Target, an S-Ena type endospore appendage from Paenibacillus: MANEKNCCGPTNVVTVADLCENKKVVKEFVRCVPIRQACDNTTRTVFQSLSTVNPDAIVIFTNTSDCTVTLSVRGTTTQGYTIVNGGSAVTSVTGLNQIAVTCTDGATPTPDMFCTGTLELDLTVGLRF

Starting minibinder: GKLMTKKEIKKEYKKLKKELQKKYPDVEFLNSDDFISDKQLDKAFKNIGVEDEDEVDENLLAELFEALSDGTNVVVYLYMAEKLANLIKKKKQ

In silico complex, binder last:
Amino acid sequence: MANEKNCCGPTNVVTVADLCENKKVVKEFVRCVPIRQACDNTTRTVFQSLSTVNPDAIVIFTNTSDCTVTLSVRGTTTQGYTIVNGGSAVTSVTGLNQIAVTCTDGATPTPDMFCTGTLELDLTVGLRF
Amino acid sequence: GKLMTKKEIKKEYKKLKKELQKKYPDVEFLNSDDFISDKQLDKAFKNIGVEDEDEVDENLLAELFEALSDGTNVVVYLYMAEKLANLIKKKKQ
């Protein structure tokens, strides 16, 4: 640590925070997104990256409905989860690009069923300007 | 080349917001409550000491985005950072 040089540009005797100034911003975002959609096998996108920089994420989905939830988490790899009534999924993903939710009737279907749940995202973003 | 001012950055942000809302009208996480509000943007500019006619380069834009509050939708945050940075670079040329 004392002799380590971590400079990415011109060298001066500066604090560690000043050694490699690439105009970088690192931020954490935490979101809890309520989900409510019909259990009609329609896929809805609930997160969609719109830039070339994608966050890394911890994704938590809790299904509070009688419907079955299919959760698709697309990043550098794509992960899929089937979440029954009262279940949850917890995963991590790098380069999060998209999250989609599809809801289908559960074991006891009723007319006009709605799936409900919560999507929690703990996102880490690094920006270079 | 001349840098963009804070006033011009705010103008471009509003234009980008309209474009984004038009492109994705049905995506719930992109509703008006999830966008960087005018209050959040003004507060962030104030925190970094930038007034309306002050020029904003990439370093100040980075400071602006670091100063933005946790209430910001990450998708909007990343989109706006990328687009505004590109506009600043183009105007410098």

All structures and outcomes here come from computer prediction, and none has been checked by experiment.

## Design 1

Binder mutation Ala81Leu is predicted to be very harmful. The original alanine, in helix 4, sits against target Leu127 and Phe129, whereas the mutant has no reliable placement. Leucine probably overfills a space suited to a methyl group.

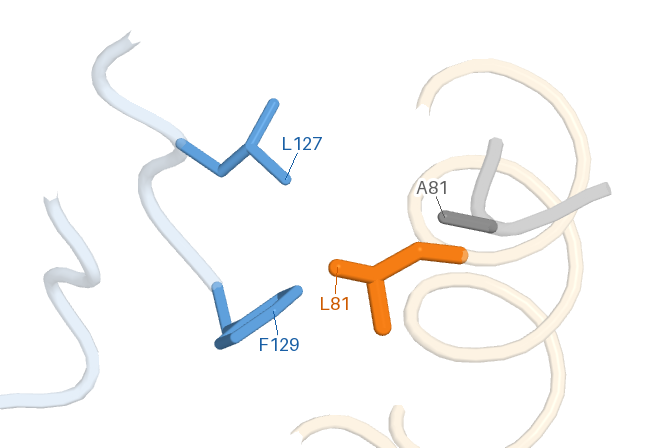
Ala81Leu beside Leu127 and Phe129, with the old side chain gray, the new one orange and target residues blue. Only one of the repeated predictions is pictured each time, with dashes for its possible hydrogen bonds; the text goes by what most predictions agree on, which may be fewer bonds.

## Design 2

Asn59Trp + Gly71Gln + Thr72Gln + Ala81Ile underperforms the starting design in silico, and its binding mode is uncertain. Originally, Asn59 touches target Lys23, while loop residues 71 and 72 make backbone hydrogen bonds to target Arg31. Crowding at 81 would fit the leucine result, though any of the four could contribute.

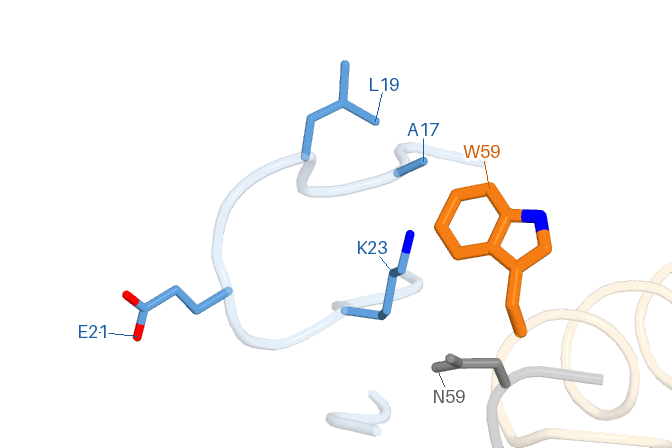
Asn59Trp near target Leu19, Glu21 and Lys23.

## Design 3

With Asn59Tyr + Phe65Val + Asn73Glu + Leu78Trp, predicted affinity falls sharply and no convincing complex emerges. Phe65 normally meets target Phe129, and Leu78 lies against target Val53, Val125 and Leu127. Shrinking one hydrophobic side chain while enlarging another may spoil the fit.

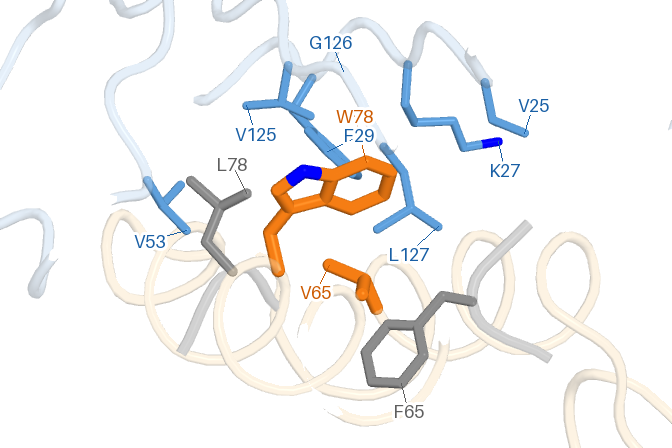
Leu78Trp and Phe65Val among target Val53, Val125, Leu127 and Phe129.

## Design 4

Asn59Lys + Glu66Ile + Val74Ile + Tyr77Trp is inferior by the score, with no dependable pose. In the start, Val74 contacts target Phe29, Phe47 and Leu123, and Tyr77 contacts target Lys27, Phe29 and Leu127. Extra bulk there could be at fault, as could a less favorable charge near target Lys23.

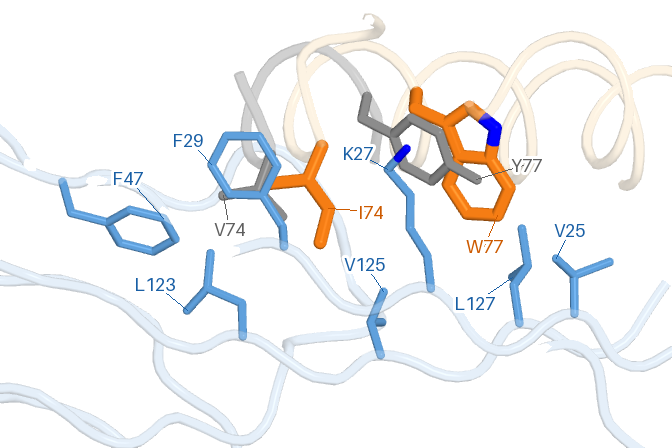
Val74Ile and Tyr77Trp with target Lys27, Phe29, Phe47 and Leu127.

## Design 5

Phe65Asp + Thr72Val is expected to be a weaker binder, and its placement is unresolved. Aspartate puts a charge where an aromatic ring meets target Phe129, a plausible cost, although the loop mutation beside target Arg31 may matter too.

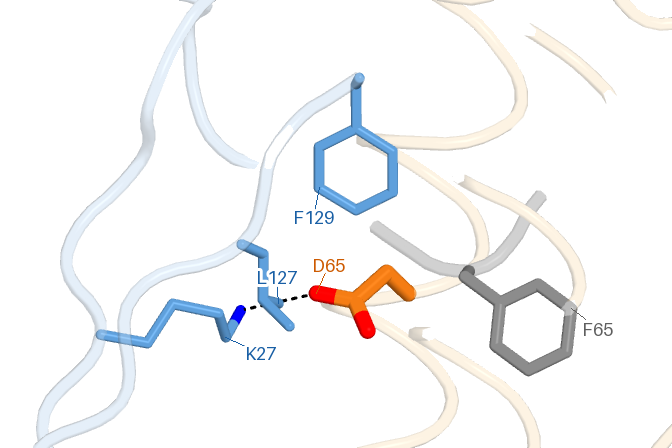
Phe65Asp near target Lys27, Leu127 and Phe129.

## Design 6

Leu68Tyr + Asn73Phe underperforms badly in silico. The original loop residues only graze target Lys27 and Arg31, respectively. Those light contacts do not explain the loss, and the mutant gives no trustworthy pose to inspect.

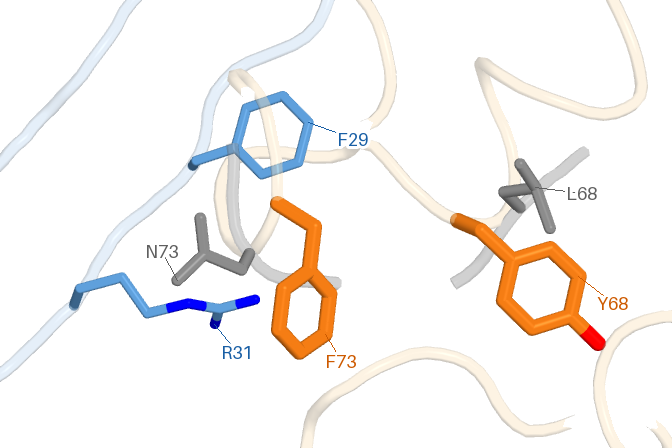
Leu68Tyr and Asn73Phe, overlaid on the earlier pose, by target Phe29 and Arg31.

## Design 7

Predicted affinity drops steeply for Ala62Gln + Glu82Lys, leaving the docking uncertain. Ala62 rests on target Phe129, where glutamine may not fit. Glu82 hydrogen-bonds to target Thr52, including its backbone, and lysine cannot accept hydrogen bonds as a carboxylate does.

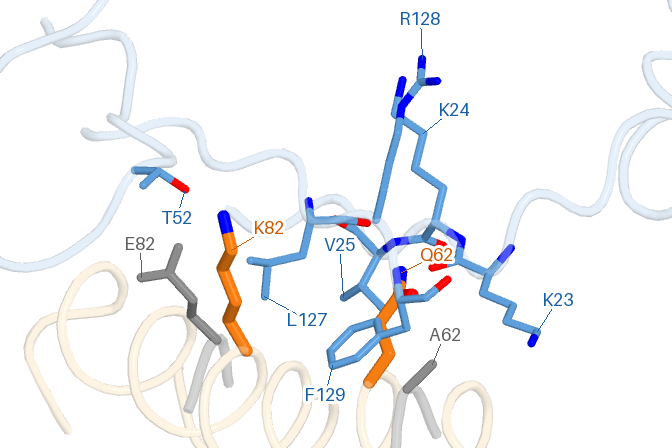
Ala62Gln and Glu82Lys, overlaid on the earlier pose, near target Thr52 and Phe129.

## Design 8

Leu20Gln + Glu82Asp is far inferior by the score, with no settled pose. Leu20, in helix 1, only brushes target Leu50. Aspartate keeps the charge at 82 but is one carbon shorter, so it may fail to reach target Thr52.

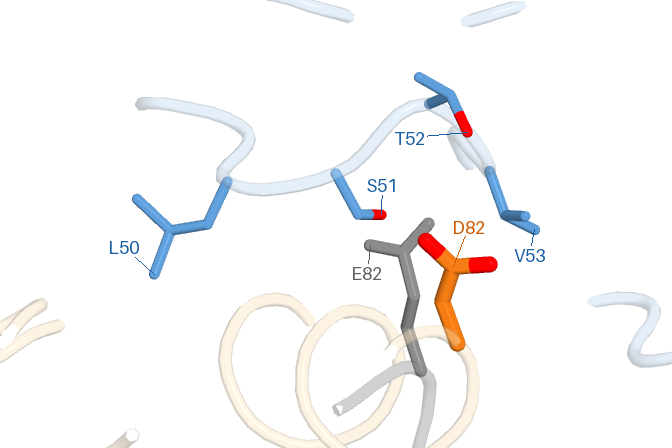
Glu82Asp beside target Ser51, Thr52 and Val53.

## Design 9

Phe29Asp is predicted to be helpful and replaces the starting design as the running best. The binder's loop phenylalanine lies on target Val46, Phe47 and Gln48, while the aspartate holds no lasting contact.

The benefit seems to come from rearrangement. Binder Val27 now touches target Gln48, Glu28 forms a salt bridge with target Arg31, and Tyr79 trades packing on target Leu50 for a backbone hydrogen bond to Ser51. The bonds from binder 71 and 72 to Arg31 disappear.

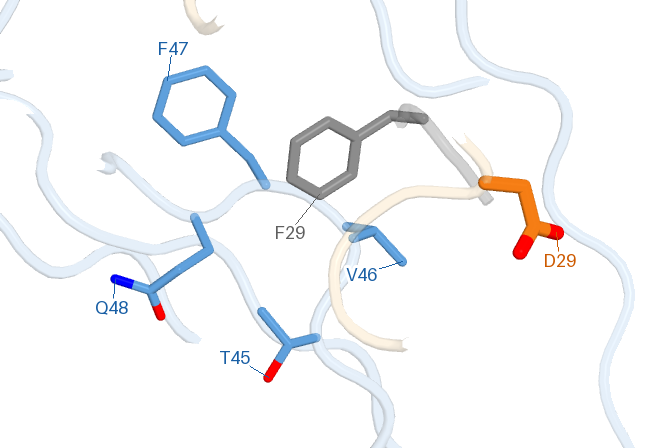
Phe29Asp next to target Val46, Phe47 and Gln48.

## Design 10

Glu28Lys + Ala62Gly + Asp70Glu + Leu78Val outperforms the running best in silico, so all four mutations carry forward. Val78 keeps target Val53 and Val125 and exchanges Leu127 for Ser51, while binder Tyr79 regains target Leu50.

Meanwhile, Lys28 gives up the salt bridge, Gly62 makes only faint contact, Ala85 leaves target Phe129, and position 70 stays uninvolved. Smaller residues at 62 and 78 may let the helices seat better, but no mutation can be credited alone.

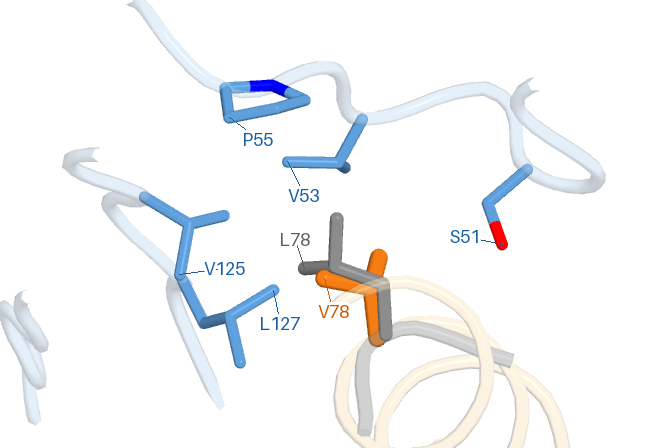
Leu78Val among target Ser51, Val53, Val125 and Leu127.

## Design 11

Tyr24Asp + Asn59Leu + Leu61Phe + Tyr79Phe is expected to be a much weaker binder than the running best, and it lacks a credible pose. Both tyrosines contact target Leu50, and Leu61 contacts target Phe129. Losing the ring at 24 or adding bulk at 61 could disturb that packing. Tyr79's backbone bond to target Ser51 need not depend on its hydroxyl.

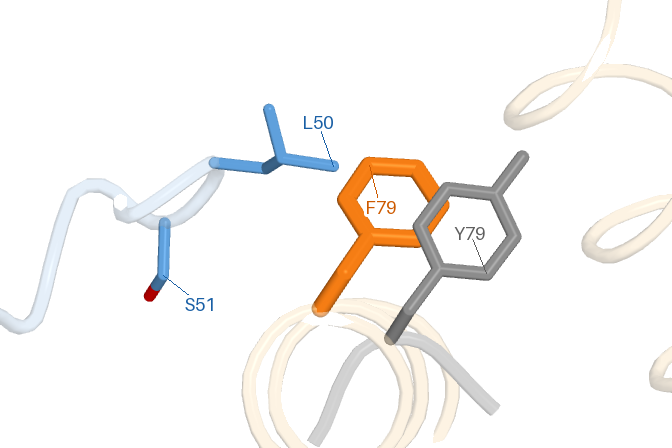
Tyr79Phe beside target Leu50 and Ser51.

## Design 12

Glu58Met is predicted to be harmless but no improvement, so it is not kept. Both side chains lean on target Phe129 from helix 3, suggesting that this contact does not need the charge.

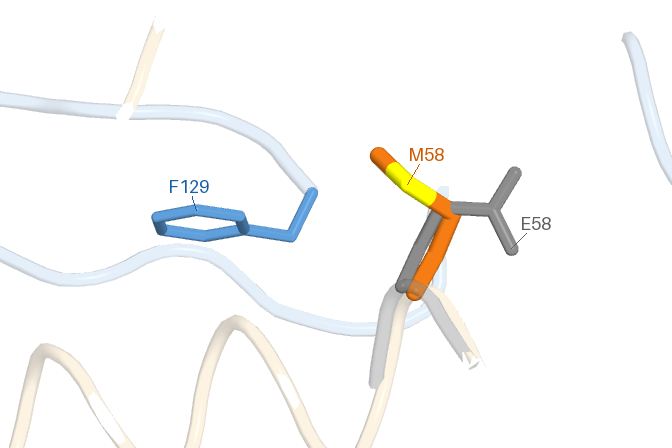
Glu58Met against target Phe129.

## Design 13

Predicted affinity falls with Glu66Arg + Glu70Lys. Arg66 retains the contact with target Val25 and the backbone bond to Lys27, but swaps a salt bridge with target Lys23 for a hydrogen bond to the Lys24 backbone. Position 70 remains out of steady contact, and Ala85 returns to target Phe129. Positive charge probably suits this lysine-rich strand poorly.

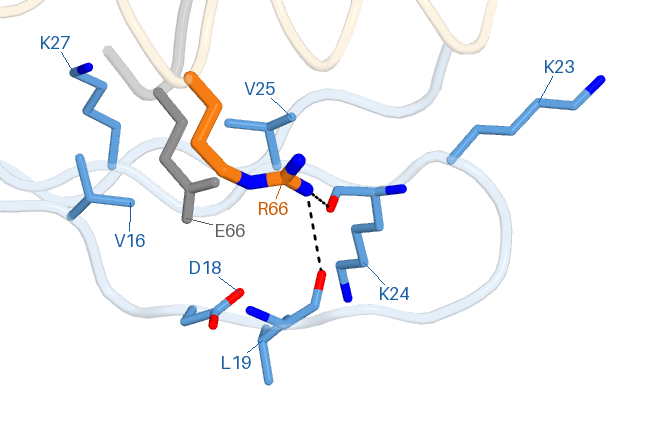
Glu66Arg along target Lys23, Lys24, Val25 and Lys27.

## Design 14

Leu68Arg + Tyr77Val is predicted to be severely harmful, and the complex is poorly defined. In the running best, Leu68 makes a backbone hydrogen bond to target Lys27, and Tyr77 spans target Lys27, Phe29, Val125 and Leu127. Valine likely covers too little of that surface, and arginine may repel the lysine.

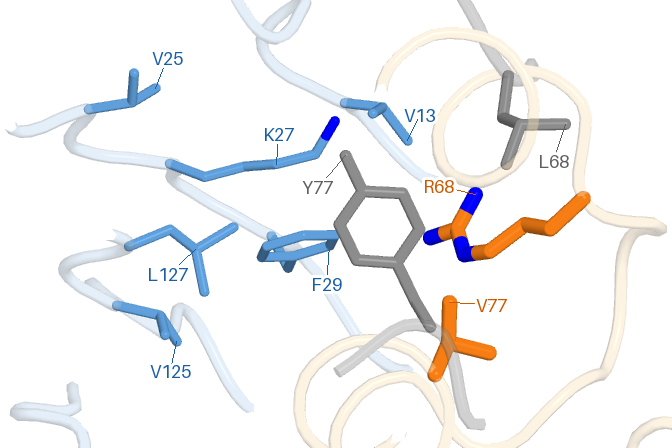
Tyr77Val and Leu68Arg near target Lys27, Phe29, Val125 and Leu127.

## Design 15

Leu61Tyr + Glu82Asp scores far below the running best and yields no reliable docking. It again puts a ring at 61, beside target Phe129, and shortens the acid that bonds to target Thr52. Both ideas have now accompanied large losses more than once, though never in isolation.

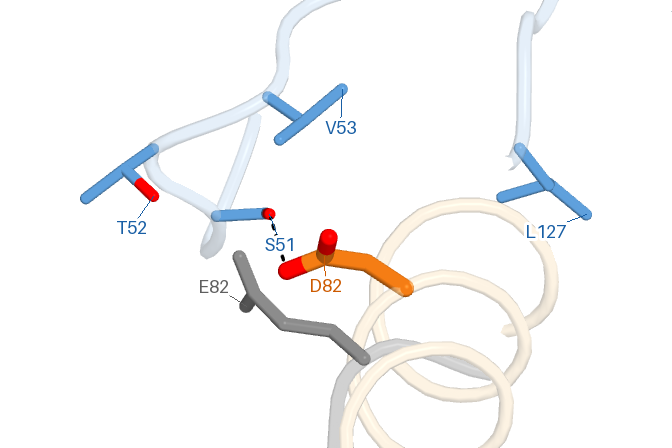
Glu82Asp near target Ser51, Thr52 and Val53.

## Design 16

Asn59Trp + Asn73His is superior by the score and is kept. Trp59 extends the contact with target Lys23 to Asn22. His73 lies against target Arg31 and Phe47, where asparagine only skimmed Arg31. Binder Asp29 also picks up target Val33, and Val74 reaches target Pro55.

The added ring surface may help, but rings at these positions also appear in designs 2, 3 and 6, so identity and context seem to matter. Trp59's presence in design 2 shows how a poor combination can contain a usable mutation.

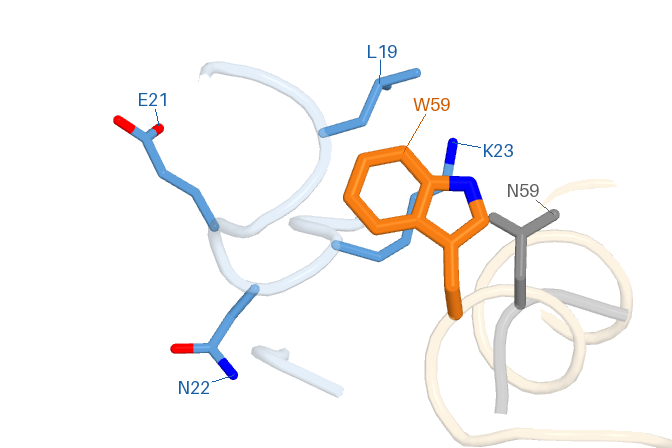
Asn59Trp beside target Glu21, Asn22 and Lys23.

## What the predictions favor

Design 16 is the overall best, far superior to the start by the score and with a confidently modelled interface. It carries Glu28Lys + Phe29Asp + Asn59Trp + Ala62Gly + Asp70Glu + Asn73His + Leu78Val.

Final sequence: GKLMTKKEIKKEYKKLKKELQKKYPDVKDLNSDDFISDKQLDKAFKNIGVEDEDEVDEWLLGELFEALSEGTHVVVYVYMAEKLANLIKKKKQ

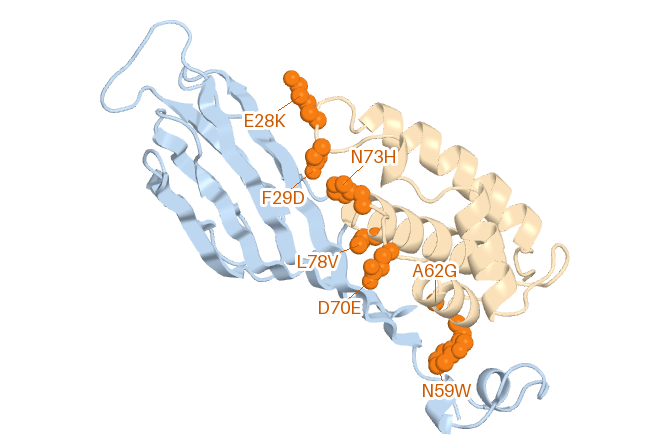
The final complex, with the target pale blue, the binder pale orange and mutated side chains as orange spheres.

The predictions favor closely fitted hydrophobic packing on the target's strands. In binder helix 4, that means valines at 74, 75 and 78 over target Phe47, Leu50, Val53 and Val125, tyrosine at 77 across target Phe29 and Leu127, and alanine at 81 against target Phe129. Helix 3 flanks Phe129 with Leu61, Phe65 and a more tolerant position 58, and position 62 stays small.

Around this core, the favored binder has Glu82 bonding to target Thr52, Glu66 and Trp59 at target Lys23, and Asp29, Asp34 and His73 around target Arg31. Its Tyr24 contacts target Gln48 and Leu50, and positions 68 and 79 make backbone bonds to target Lys27 and Ser51.

Bulk at 81 is the clearest thing to avoid. With less certainty, since they occur only in combinations, the predictions also disfavor rings at 61, smaller residues at 65, replacing Tyr77, shortening or reversing the acid at 82, and positive charge facing target Lys23 and Lys27.